User: The serine in this target's Asp-Ser-Leu stretch catches my eye, because in carrier proteins that serine usually holds the phosphopantetheine arm. What surrounds it, and what is the antibody?

Expert: The target is a phosphopantetheine-binding protein from Actinomycetes, possibly one domain of it. The binder is an antibody Fv, a heavy and a light variable domain, and residues are numbered straight along each chain.

Target sequence: MLAPVHAITTELIVGLIQAQVPDLGAEIPLSGDTDLWAAGMDSLSSVAVIVAVEEECDVEFPDELLTREVFSSAASIAAAVRSLT

Starting antibody: VH: EVQLVESGGGLVQPGGSLRLSCAASGFTISSYYMHWVRQAPGKGLEWVAEFKPSKGSTYYADSVKGRFTISADTSKNTAYLQMNSLRAEDTAVYYCARLKDSNSELLLDFFRTYWGQGTLVTVSS VL: DIQMTQSPSSLSASVGDRVTITCRASQSIGSVLAWYQQKPGKAPKLLIYSASSLQSGVPSRFSGSRSGTDFTLTISSLQPEDFATYYCQQFRSSAWTFGQGTKVEIK

Modelled complex:
């Protein structure tokens, strides 16, 4: 368990994604349920999201959570982070 | 089989120009991040430029910005590096490289790279 | 820019020795780091991707690990064909950066 941070919410993760990948959601606003891969997330932008979430939430994703399914939405990312805390 | 073949290297005088080509086979370049990386004789690796043809986005190292232009002709499945205002410090073997695109169920697989054999550029009077 | 500090710059070792090469990133890059082997006159060959994943066809004596921003390449039992220069590379940003390289010489 790392130092406490803000409550891990889907809205926090949406904000991190928008900050790291501004082009994502340029046409349709991001929500917690937006399919990030369909919205245009790719290999490089997924890295930016992973690192930003790890830094903000003070977690390190185990390899088994670094999946396309977990990173398919802000909601699924938030759930994965909560499982680590 | 994925293959990248660089060509267009040679001897050029300072201030001159060259265009390097990177012919790709075994995949369609429009779907991938394409990179140029160079290595001066006896030195380490230096990233030069990135291009994703499907996005049209480009990014350059500060050392080459304004002098080099990366592009692609997707009908020929070929990436290019146009090098202008060449300097002695641009002397290097130039490699093209490909980053794997986001097809995998596992995100860690995205970061495999494939490299060509390189082409030598010598900038000398 | 993300700086990659690689050490040592060179080493000499005997066949069978355990060899360890390290890289430190100047800021967090997660596990988005590759290790390459390069022999004279050849392109870099990918050994390890994503800090610890072994590329297909690479011998199992090569392994990688991460602790925070510190990354390690280990050759568990050095072989004569492992004479080469090794580089780390980060992929977190579009501006790739490489360690300066480690030349491994076989005694």
């Amino acid at each position: 368990m790392l130092a406490p941070v803000h409550a891990i919410t889907t809205e926090l993760i949406v904000g991190l994604i928008q900050a790291q990948v501004p082009d994502l959601g340029a046409e349709i606003p991001l929500s917690g349920d937006t399919d990030l891969w369909a919205a245009g997330m790719d290999s490089l932008s997924s890295v930016a999201v992973i690192v930003a979430v790890e830094e903000e939430c003070d977690v390190e994703f185990p390899d088994e959570l670094l999946t396309r399914e977990v990173f398919s939405s802000a909601a699924s990312i938030a759930a994965a982070v909560r499982s680590l805390t | 089989e994925v293959q990248l073949v660089e060509s267009g290297g040679g001897l050029v005088q300072p201030g001159g120009s060259l265009r390097l080509s990177c012919a790709a086979s075994g995949f369609t370049i429009s779907s991938y991040y394409m990179h140029w990386v160079r290595q001066a004789p006896g030195k380490g690796l230096e990233w030069v430029a990135e291009f994703k043809p499907s996005k049209g986005s480009t990014y350059y190292a500060d050392s080459v910005k304004g002098r080099f232009t990366i592009s692609a002709d997707t009908s020929k499945n070929t990436a290019y590096l146009q090098m202008n205002s060449l300097r002695a410090e641009d002397t290097a073997v130039y490699y093209c490289a490909r980053l794997k695109d986001s097809n995998s169920e596992l995100l860690l697989d995205f970061f495999r790279t494939y490299w060509g054999q390189g082409t030598l550029v010598t900038v000398s009077s | 820019d993300i700086q990659m500090t690689q050490s040592p710059s060179s080493l000499s070792a005997s066949v069978g020795d355990r060899v360890t090469i390290t890289c430190r990133a100047s800021q967090s890059i997660g596990s988005v780091l590759a290790w390459y082997q390069q022999k004279p006159g050849k392109a870099p060959k990918l050994l390890i991707y994503s800090a610890s994943s072994l590329q297909s066809g690479v011998p199992s004596r090569f392994s990688g690990s991460r602790s925070g921003t510190d990354f390690t390449l280990t050759i568990s039992s050095l072989q004569p064909e492992d004479f080469a220069t090794y580089y780390c590379q980060q992929f977190r940003s579009s501006a790739w950066t490489f360690g300066q390289g480690t030349k491994v010489e076989i005694k």

That serine is target Ser43. Beside it, target Asp42 takes modelled salt bridges from heavy-chain Lys52 and Lys55 and a hydrogen bond from heavy-chain Tyr33. Next to this charged spot is a greasy groove that includes target Trp37, Ile50, Leu66 and Phe71, where the third heavy-chain loop, CDR-H3, lies. The light chain covers target Val47, Val51, Glu55 and Glu60. Everything here, structures and effects on binding alike, is computed from predicted complexes, not measured, so whether any design really binds is unknown.

User: I'll call the starting antibody the baseline. In CDR-H3, heavy-chain Glu105 pairs backbone to backbone with target Arg68. True or false: aspartate in place of Glu105 is predicted to cost the binder some of its binding.

Expert: False; predicted binding is about the same, and the baseline stays as it was. Asp105 keeps the backbone hydrogen bond to target Arg68. Probably little changes because the swap keeps the negative charge and that bond doesn't depend on the side chain.

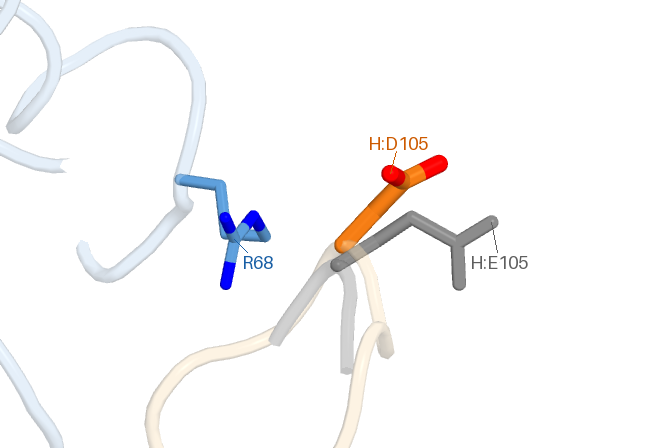
Aspartate (orange) in place of heavy-chain Glu105 (gray), near target Arg68 (blue). Throughout, dashed lines are the polar contacts of just the one model drawn; the discussion ignores those that don't recur across predictions.

User: Heavy-chain Leu107 packs on target Trp37, Ile50, Leu66, Thr67, Arg68 and Phe71, and shares a backbone hydrogen bond with Leu66. Could you help me understand how phenylalanine in place of Leu107 affects the predicted recognition of the target?

Expert: Recognition suffers in the prediction, so leucine stays. Phe107 still packs on most of the groove and adds target Ser46, but it loses the contact with Arg68 and the backbone hydrogen bond to Leu66. The larger ring may fit this groove less well.

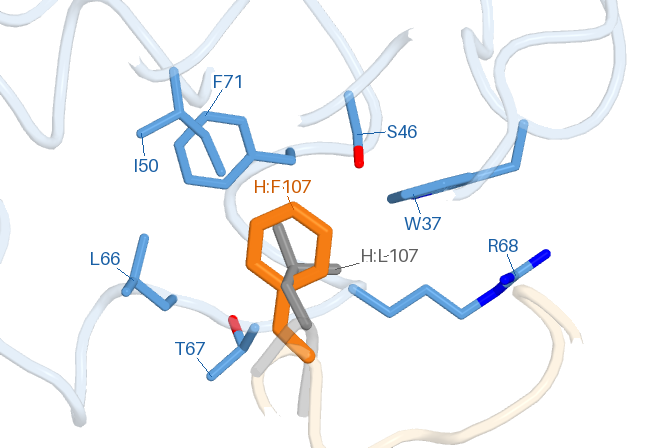
Phenylalanine in place of heavy-chain Leu107, with target Trp37, Ser46, Ile50, Leu66, Thr67, Arg68 and Phe71.

User: Next door, heavy-chain Leu108 packs on target Asp63 and Leu66. Judge the design with tyrosine in place of Leu108: does predicted binding drop?

Expert: Yes, it drops, and the baseline is unchanged. Tyr108 packs on target Asp63 but no longer on Leu66. Losing that greasy contact is a plausible reason.

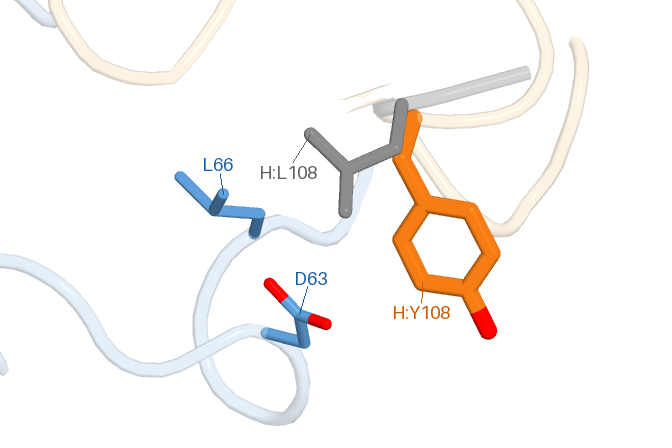
Tyrosine in place of heavy-chain Leu108, beside target Asp63 and Leu66.

User: Now the first light-chain loop, CDR-L1, where Val32 packs on target Val47. Is glutamate in place of Val32 predicted to be favourable or unfavourable?

Expert: Unfavourable, and by a large margin; valine stays. The prediction doesn't settle on a reliable placement for this design, so its new contacts can't be read. A likely problem is a negative charge put where a greasy side chain met target Val47.

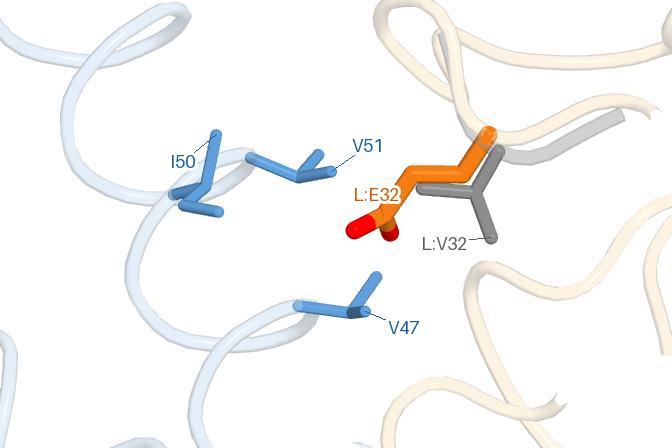
Glutamate in place of light-chain Val32, laid onto the earlier design's pose, with target Val47, Ile50 and Val51.

User: Back in CDR-H3, heavy-chain Ser102 packs on target Trp37 and Asp42, and its backbone hydrogen-bonds to Arg68. True or false: leucine in place of Ser102 is expected to weaken binding.

Expert: True, some predicted binding is lost, and serine stays. Leu102 keeps the backbone hydrogen bond but now packs on target Ser43 instead of Trp37 and Asp42. Elsewhere, light-chain Ser28 gains a hydrogen bond to target Glu55, which evidently doesn't make up the difference. A greasy side chain probably suits this polar neighbourhood poorly.

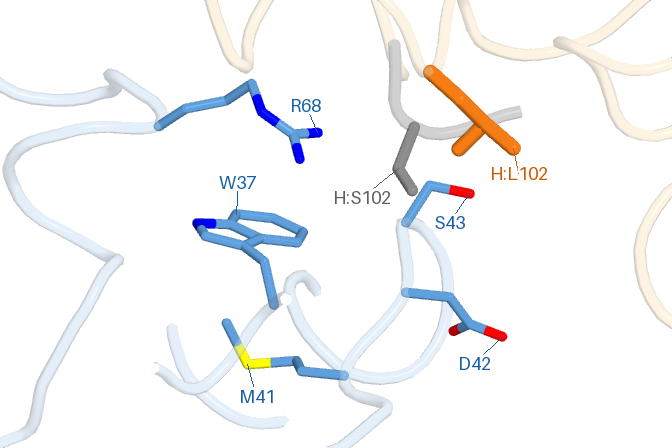
Leucine in place of heavy-chain Ser102, with target Trp37, Met41, Asp42, Ser43 and Arg68.

User: Returning to heavy-chain Leu108, over target Asp63 and Leu66: what does histidine in place of Leu108 do to predicted recognition?

Expert: Recognition looks essentially the same, and the baseline keeps leucine. His108 makes only slight contact with target Asp63 and Leu66. The thinner contacts would suggest a loss, so they don't explain the even result.

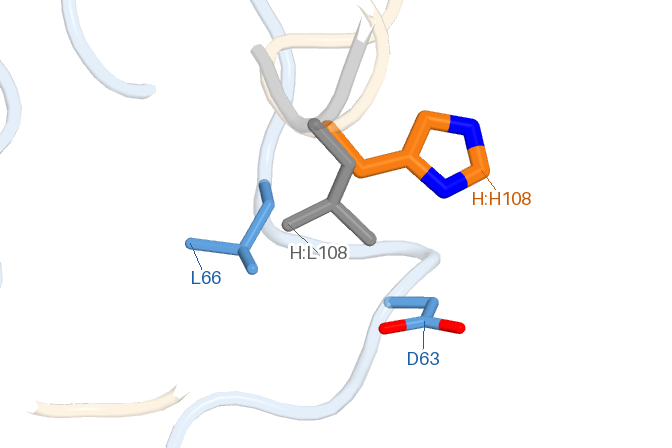
Histidine in place of heavy-chain Leu108, with target Asp63 and Leu66.

User: Light-chain Ser28, in CDR-L1, packs on target Glu55. Judge the design with asparagine in place of Ser28: does predicted binding fall?

Expert: No, it holds about steady, and serine remains in the baseline. Asn28 still packs on target Glu55 and reaches Val51 too. One polar, uncharged side chain has replaced another, which may be why little changes.

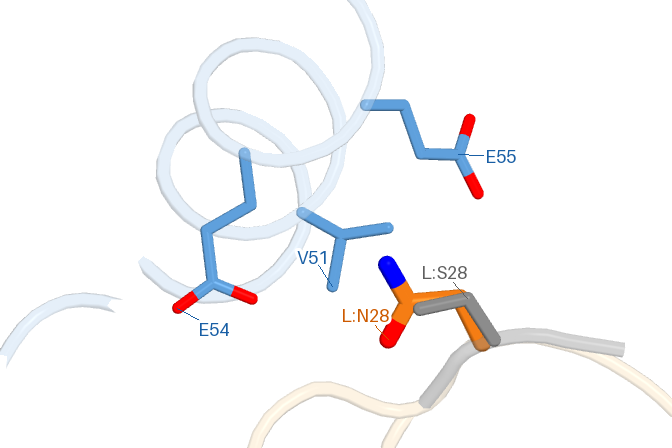
Asparagine in place of light-chain Ser28, with target Val51, Glu54 and Glu55.

User: This design has two swaps: glutamine in place of heavy-chain Phe111, which packs on target Ser43 and Val47, and lysine in place of light-chain Gly30, which only grazes Val51 and Glu54. Is the pair predicted to be favourable or unfavourable?

Expert: Unfavourable, strongly so, and neither swap is kept. Lys30 gains a salt bridge with target Glu54 and packs on it and Ile50, while Gln111 has no steady contact. Heavy-chain Lys55 also gains a hydrogen bond to the backbone of target Gly40, and Phe110 packs on Leu44. Against that, Ser102 loses its packing on Asp42 and its backbone hydrogen bond to Arg68, and Leu108 loses Asp63. The lost aromatic contact may matter, but this pair can't separate the two effects.

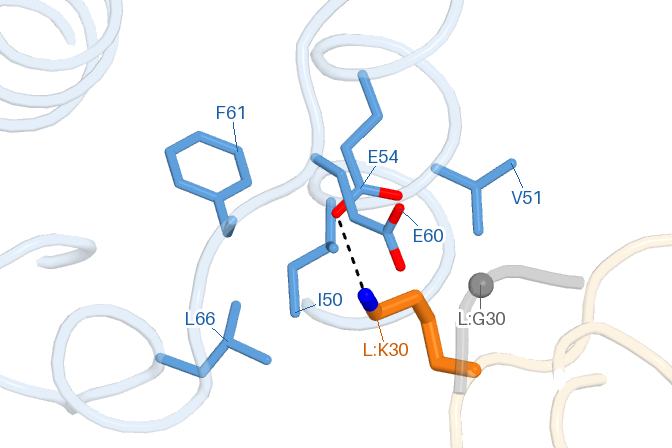
Lysine in place of light-chain Gly30, with target Ile50, Val51, Glu54, Glu60, Phe61 and Leu66.

User: Another pair on the same baseline: aspartate in place of heavy-chain Ser104, which lightly touches target Arg68, and proline in place of light-chain Val32, which packs on Val47. True or false: together they are predicted to cost binding.

Expert: True, predicted binding is lost, and both original residues stay. Yet Asp104 still lightly touches target Arg68 and Pro32 still packs on Val47. The contacts don't explain the drop, and neither swap can be singled out.

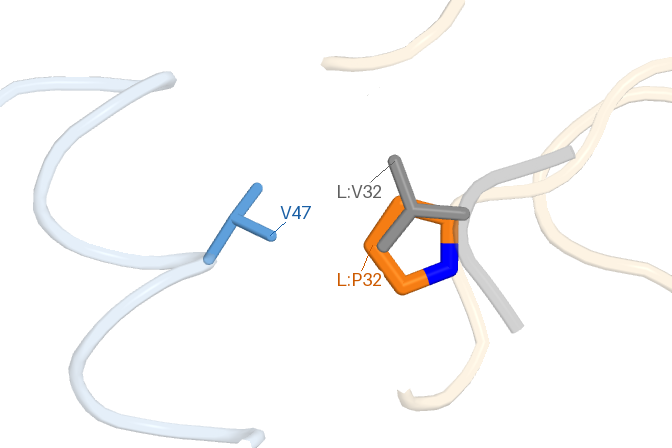
Proline in place of light-chain Val32, near target Val47.

User: Heavy-chain Leu108 again, with its packing on target Asp63 and Leu66. How does valine in place of Leu108 affect predicted recognition?

Expert: It comes out about level, so leucine stays. Val108 keeps target Leu66 but not Asp63. Elsewhere, heavy-chain Ser102 no longer packs on Asp42, and light-chain Arg66 loses its salt bridge with Glu60. Keeping a greasy contact with Leu66 may help offset those losses.

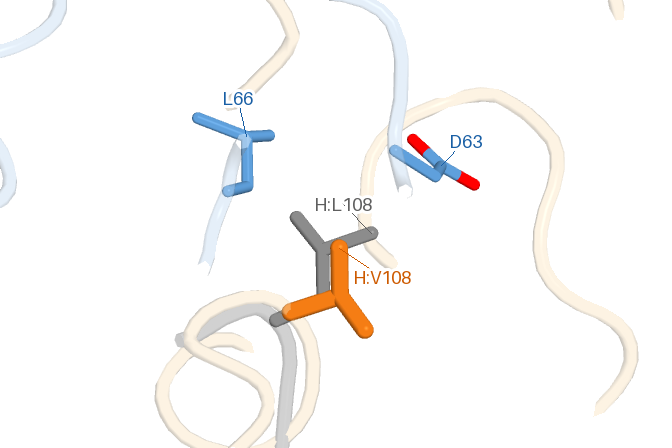
Valine in place of heavy-chain Leu108, with target Asp63 and Leu66.

User: And heavy-chain Leu107, deep among target Trp37, Ile50, Leu66, Thr67, Arg68 and Phe71, with its backbone bond to Leu66. Judge isoleucine in place of Leu107: does predicted binding drop?

Expert: No, it climbs, and Ile107 joins the baseline. It keeps the backbone hydrogen bond and every packing partner except target Arg68. A compact, branched greasy side chain may simply fit the groove better.

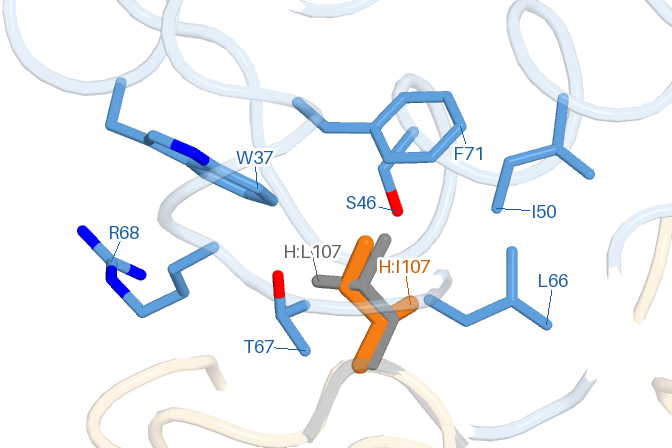
Isoleucine in place of heavy-chain Leu107, with target Trp37, Ser46, Ile50, Leu66, Thr67, Arg68 and Phe71.

User: From that new baseline, Ile107 packs on target Trp37, Ile50, Leu66, Thr67 and Phe71. Is arginine in place of Ile107 predicted to be favourable or unfavourable?

Expert: Unfavourable, by a large margin, so isoleucine stays. The predicted placement is too uncertain to read contacts from. A positive charge probably sits badly in such a greasy groove.

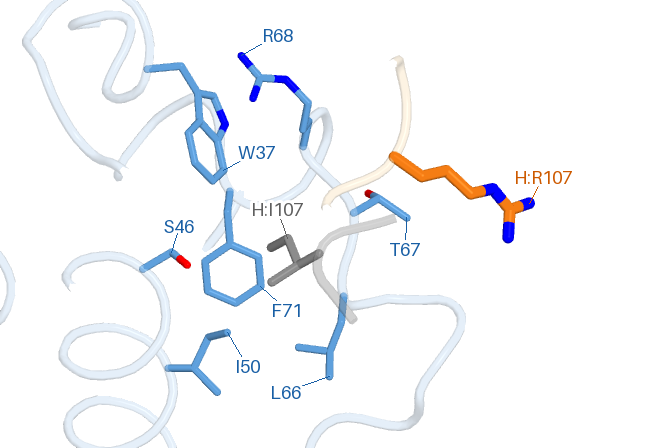
Arginine in place of heavy-chain Ile107, laid onto the earlier design's pose, with target Trp37, Ser46, Ile50, Leu66, Thr67, Arg68 and Phe71.

User: With Ile107 in place, heavy-chain Leu108 still packs on target Asp63 and Leu66. True or false: phenylalanine in place of Leu108 is predicted to reduce binding.

Expert: True, and the predicted loss is large; leucine stays. Phe108 packs on target Leu66 but not Asp63. Valine showed the same two contacts here without a clear loss, so they aren't the explanation; the ring's bulk may be.

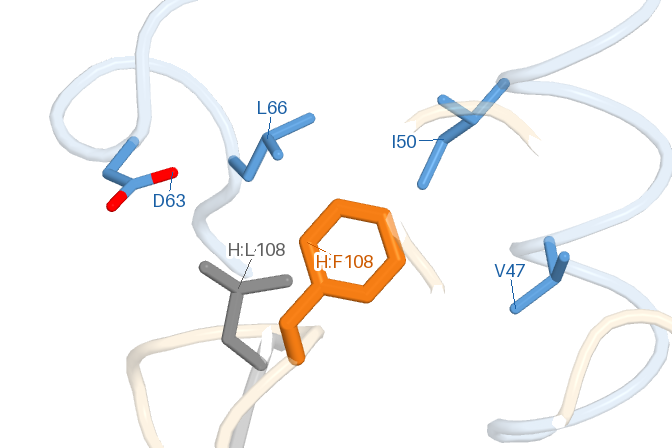
Phenylalanine in place of heavy-chain Leu108, with target Val47, Ile50, Asp63 and Leu66.

User: Here is a CDR-H3 pair: asparagine in place of heavy-chain Lys100, which slightly touches target Ser43, and serine in place of heavy-chain Asn103, which has no steady contact. What happens to predicted recognition?

Expert: Recognition improves, and both swaps enter the baseline. Asn100 has no steady contact with the target, and Ser103 only brushes Arg68. Such faint contacts don't account for the gain, and the credit can't be divided between the two.

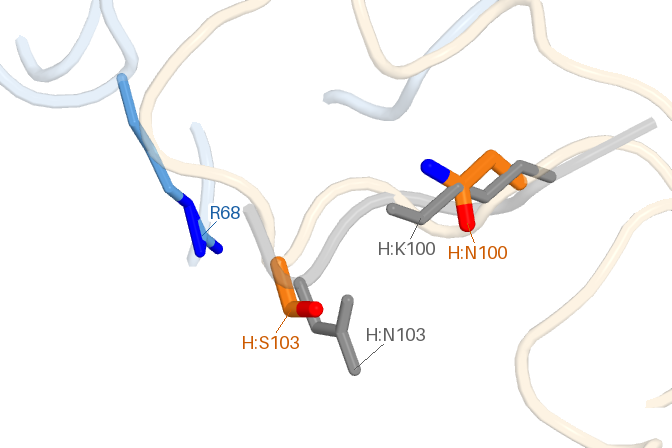
Asparagine in place of heavy-chain Lys100 and serine in place of Asn103, near target Arg68.

User: The baseline now has Asn100, Ser103 and Ile107, and heavy-chain Phe111 packs on target Ser43 and Val47. Judge asparagine in place of Phe111: does predicted binding drop?

Expert: Yes, it drops a great deal, and phenylalanine stays. Asn111 just touches target Val47 and no longer packs on Ser43. This swap stands alone, so the loss is its own; a small polar side chain probably can't replace the ring's broad greasy surface.

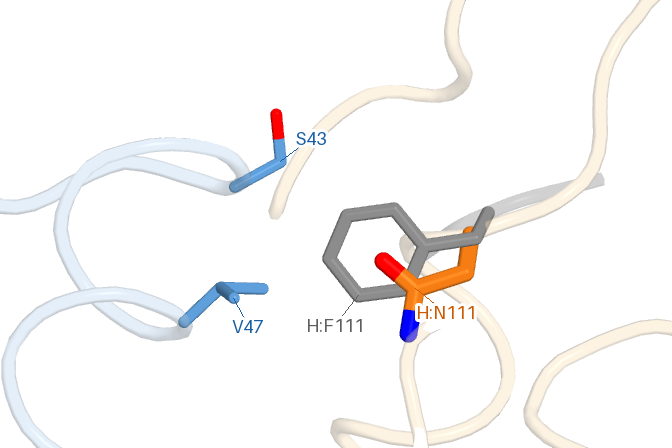
Asparagine in place of heavy-chain Phe111, with target Ser43 and Val47.

User: In this baseline, heavy-chain Ser102 packs on target Asp42, and its backbone hydrogen-bonds to Arg68. Is glutamine in place of Ser102 predicted to be favourable or unfavourable?

Expert: Favourable, and Gln102 is carried forward. It keeps both of those contacts, also packs on target Ser43, and its side chain hydrogen-bonds to the backbone of Ser43. That extra polar contact is a likely reason, since leucine here also packed on Ser43 but could not form such a bond.

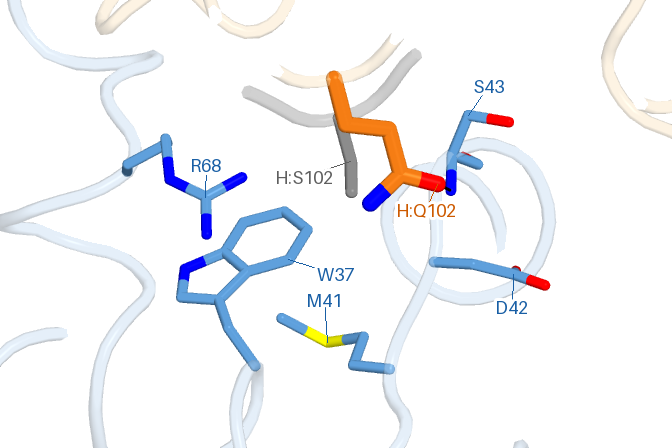
Glutamine in place of heavy-chain Ser102, with target Trp37, Met41, Asp42, Ser43 and Arg68.

User: With Gln102 added, consider heavy-chain Leu108 on target Asp63 and Leu66 once more. True or false: methionine in place of Leu108 is expected to cost binding.

Expert: True, predicted binding falls, and leucine stays. Met108 keeps target Leu66 and loses Asp63, the same pattern as valine, which held level. So the contacts alone don't explain it; the longer side chain may fit less well.

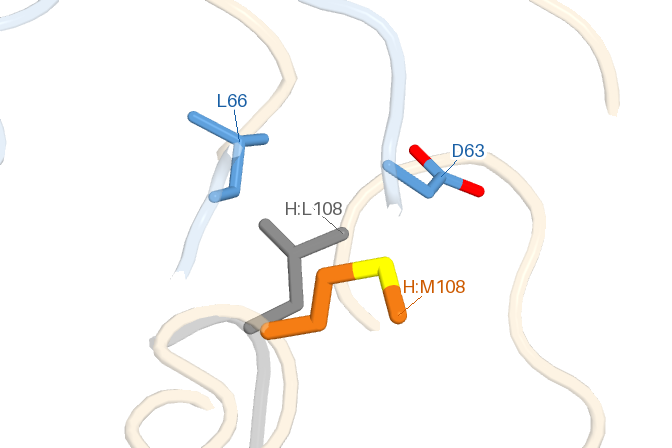
Methionine in place of heavy-chain Leu108, with target Asp63 and Leu66.

User: Which design is the best overall, then, and how does it hold the target?

Expert: It is the last baseline, with heavy-chain Asn100, Gln102, Ser103 and Ile107, and it is predicted to bind far better than the starting antibody.

Final antibody: VH: EVQLVESGGGLVQPGGSLRLSCAASGFTISSYYMHWVRQAPGKGLEWVAEFKPSKGSTYYADSVKGRFTISADTSKNTAYLQMNSLRAEDTAVYYCARLNDQSSELILDFFRTYWGQGTLVTVSS VL: DIQMTQSPSSLSASVGDRVTITCRASQSIGSVLAWYQQKPGKAPKLLIYSASSLQSGVPSRFSGSRSGTDFTLTISSLQPEDFATYYCQQFRSSAWTFGQGTKVEIK

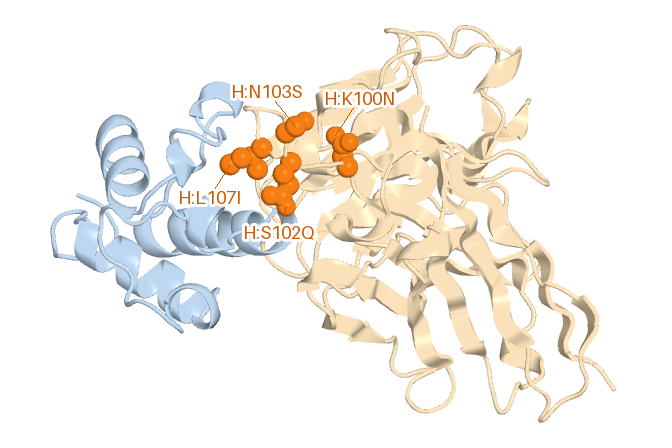
The whole final complex, target pale blue and binder pale orange, with the side chains that differ from the start as orange spheres.

In this model, heavy-chain Tyr33, Lys52 and Lys55 still hold target Asp42, and Phe110 packs on Trp37, Ser43 and Arg68. The side chain of heavy-chain Glu105 hydrogen-bonds to the backbone of target Glu69, though the two like charges sit close. Light-chain Arg66 forms salt bridges with target Glu54 and Glu60.

User: So what does this target want from a binder?

Expert: The predictions favor a greasy centre with polar and charged contacts around it. At heavy-chain 107, they favor a compact, branched aliphatic side chain: isoleucine beats leucine, phenylalanine is worse, and arginine is far worse. At heavy-chain 111, keep the aromatic ring over target Ser43 and Val47; asparagine alone is very costly, and glutamine also fared badly, though alongside another swap.

At heavy-chain 102, beside target Asp42 and Ser43, the predictions favor a polar side chain that can reach the Ser43 backbone, and disfavor leucine. Heavy-chain 108 is best left as leucine: valine and histidine are tolerated, while tyrosine, methionine and especially phenylalanine lose ground. At light-chain 32, facing target Val47, avoid a negative charge; proline remains unresolved because it was paired with another swap.

Light-chain 28 tolerates asparagine, and heavy-chain 105 tolerates aspartate, at least in the starting antibody. Asn100 and Ser103 are worth keeping as a pair, without a clear reason. Lys52 and Lys55 against target Asp42, and light-chain Arg66 against Glu54 and Glu60, were never swapped, but their opposite charges make them sensible to keep.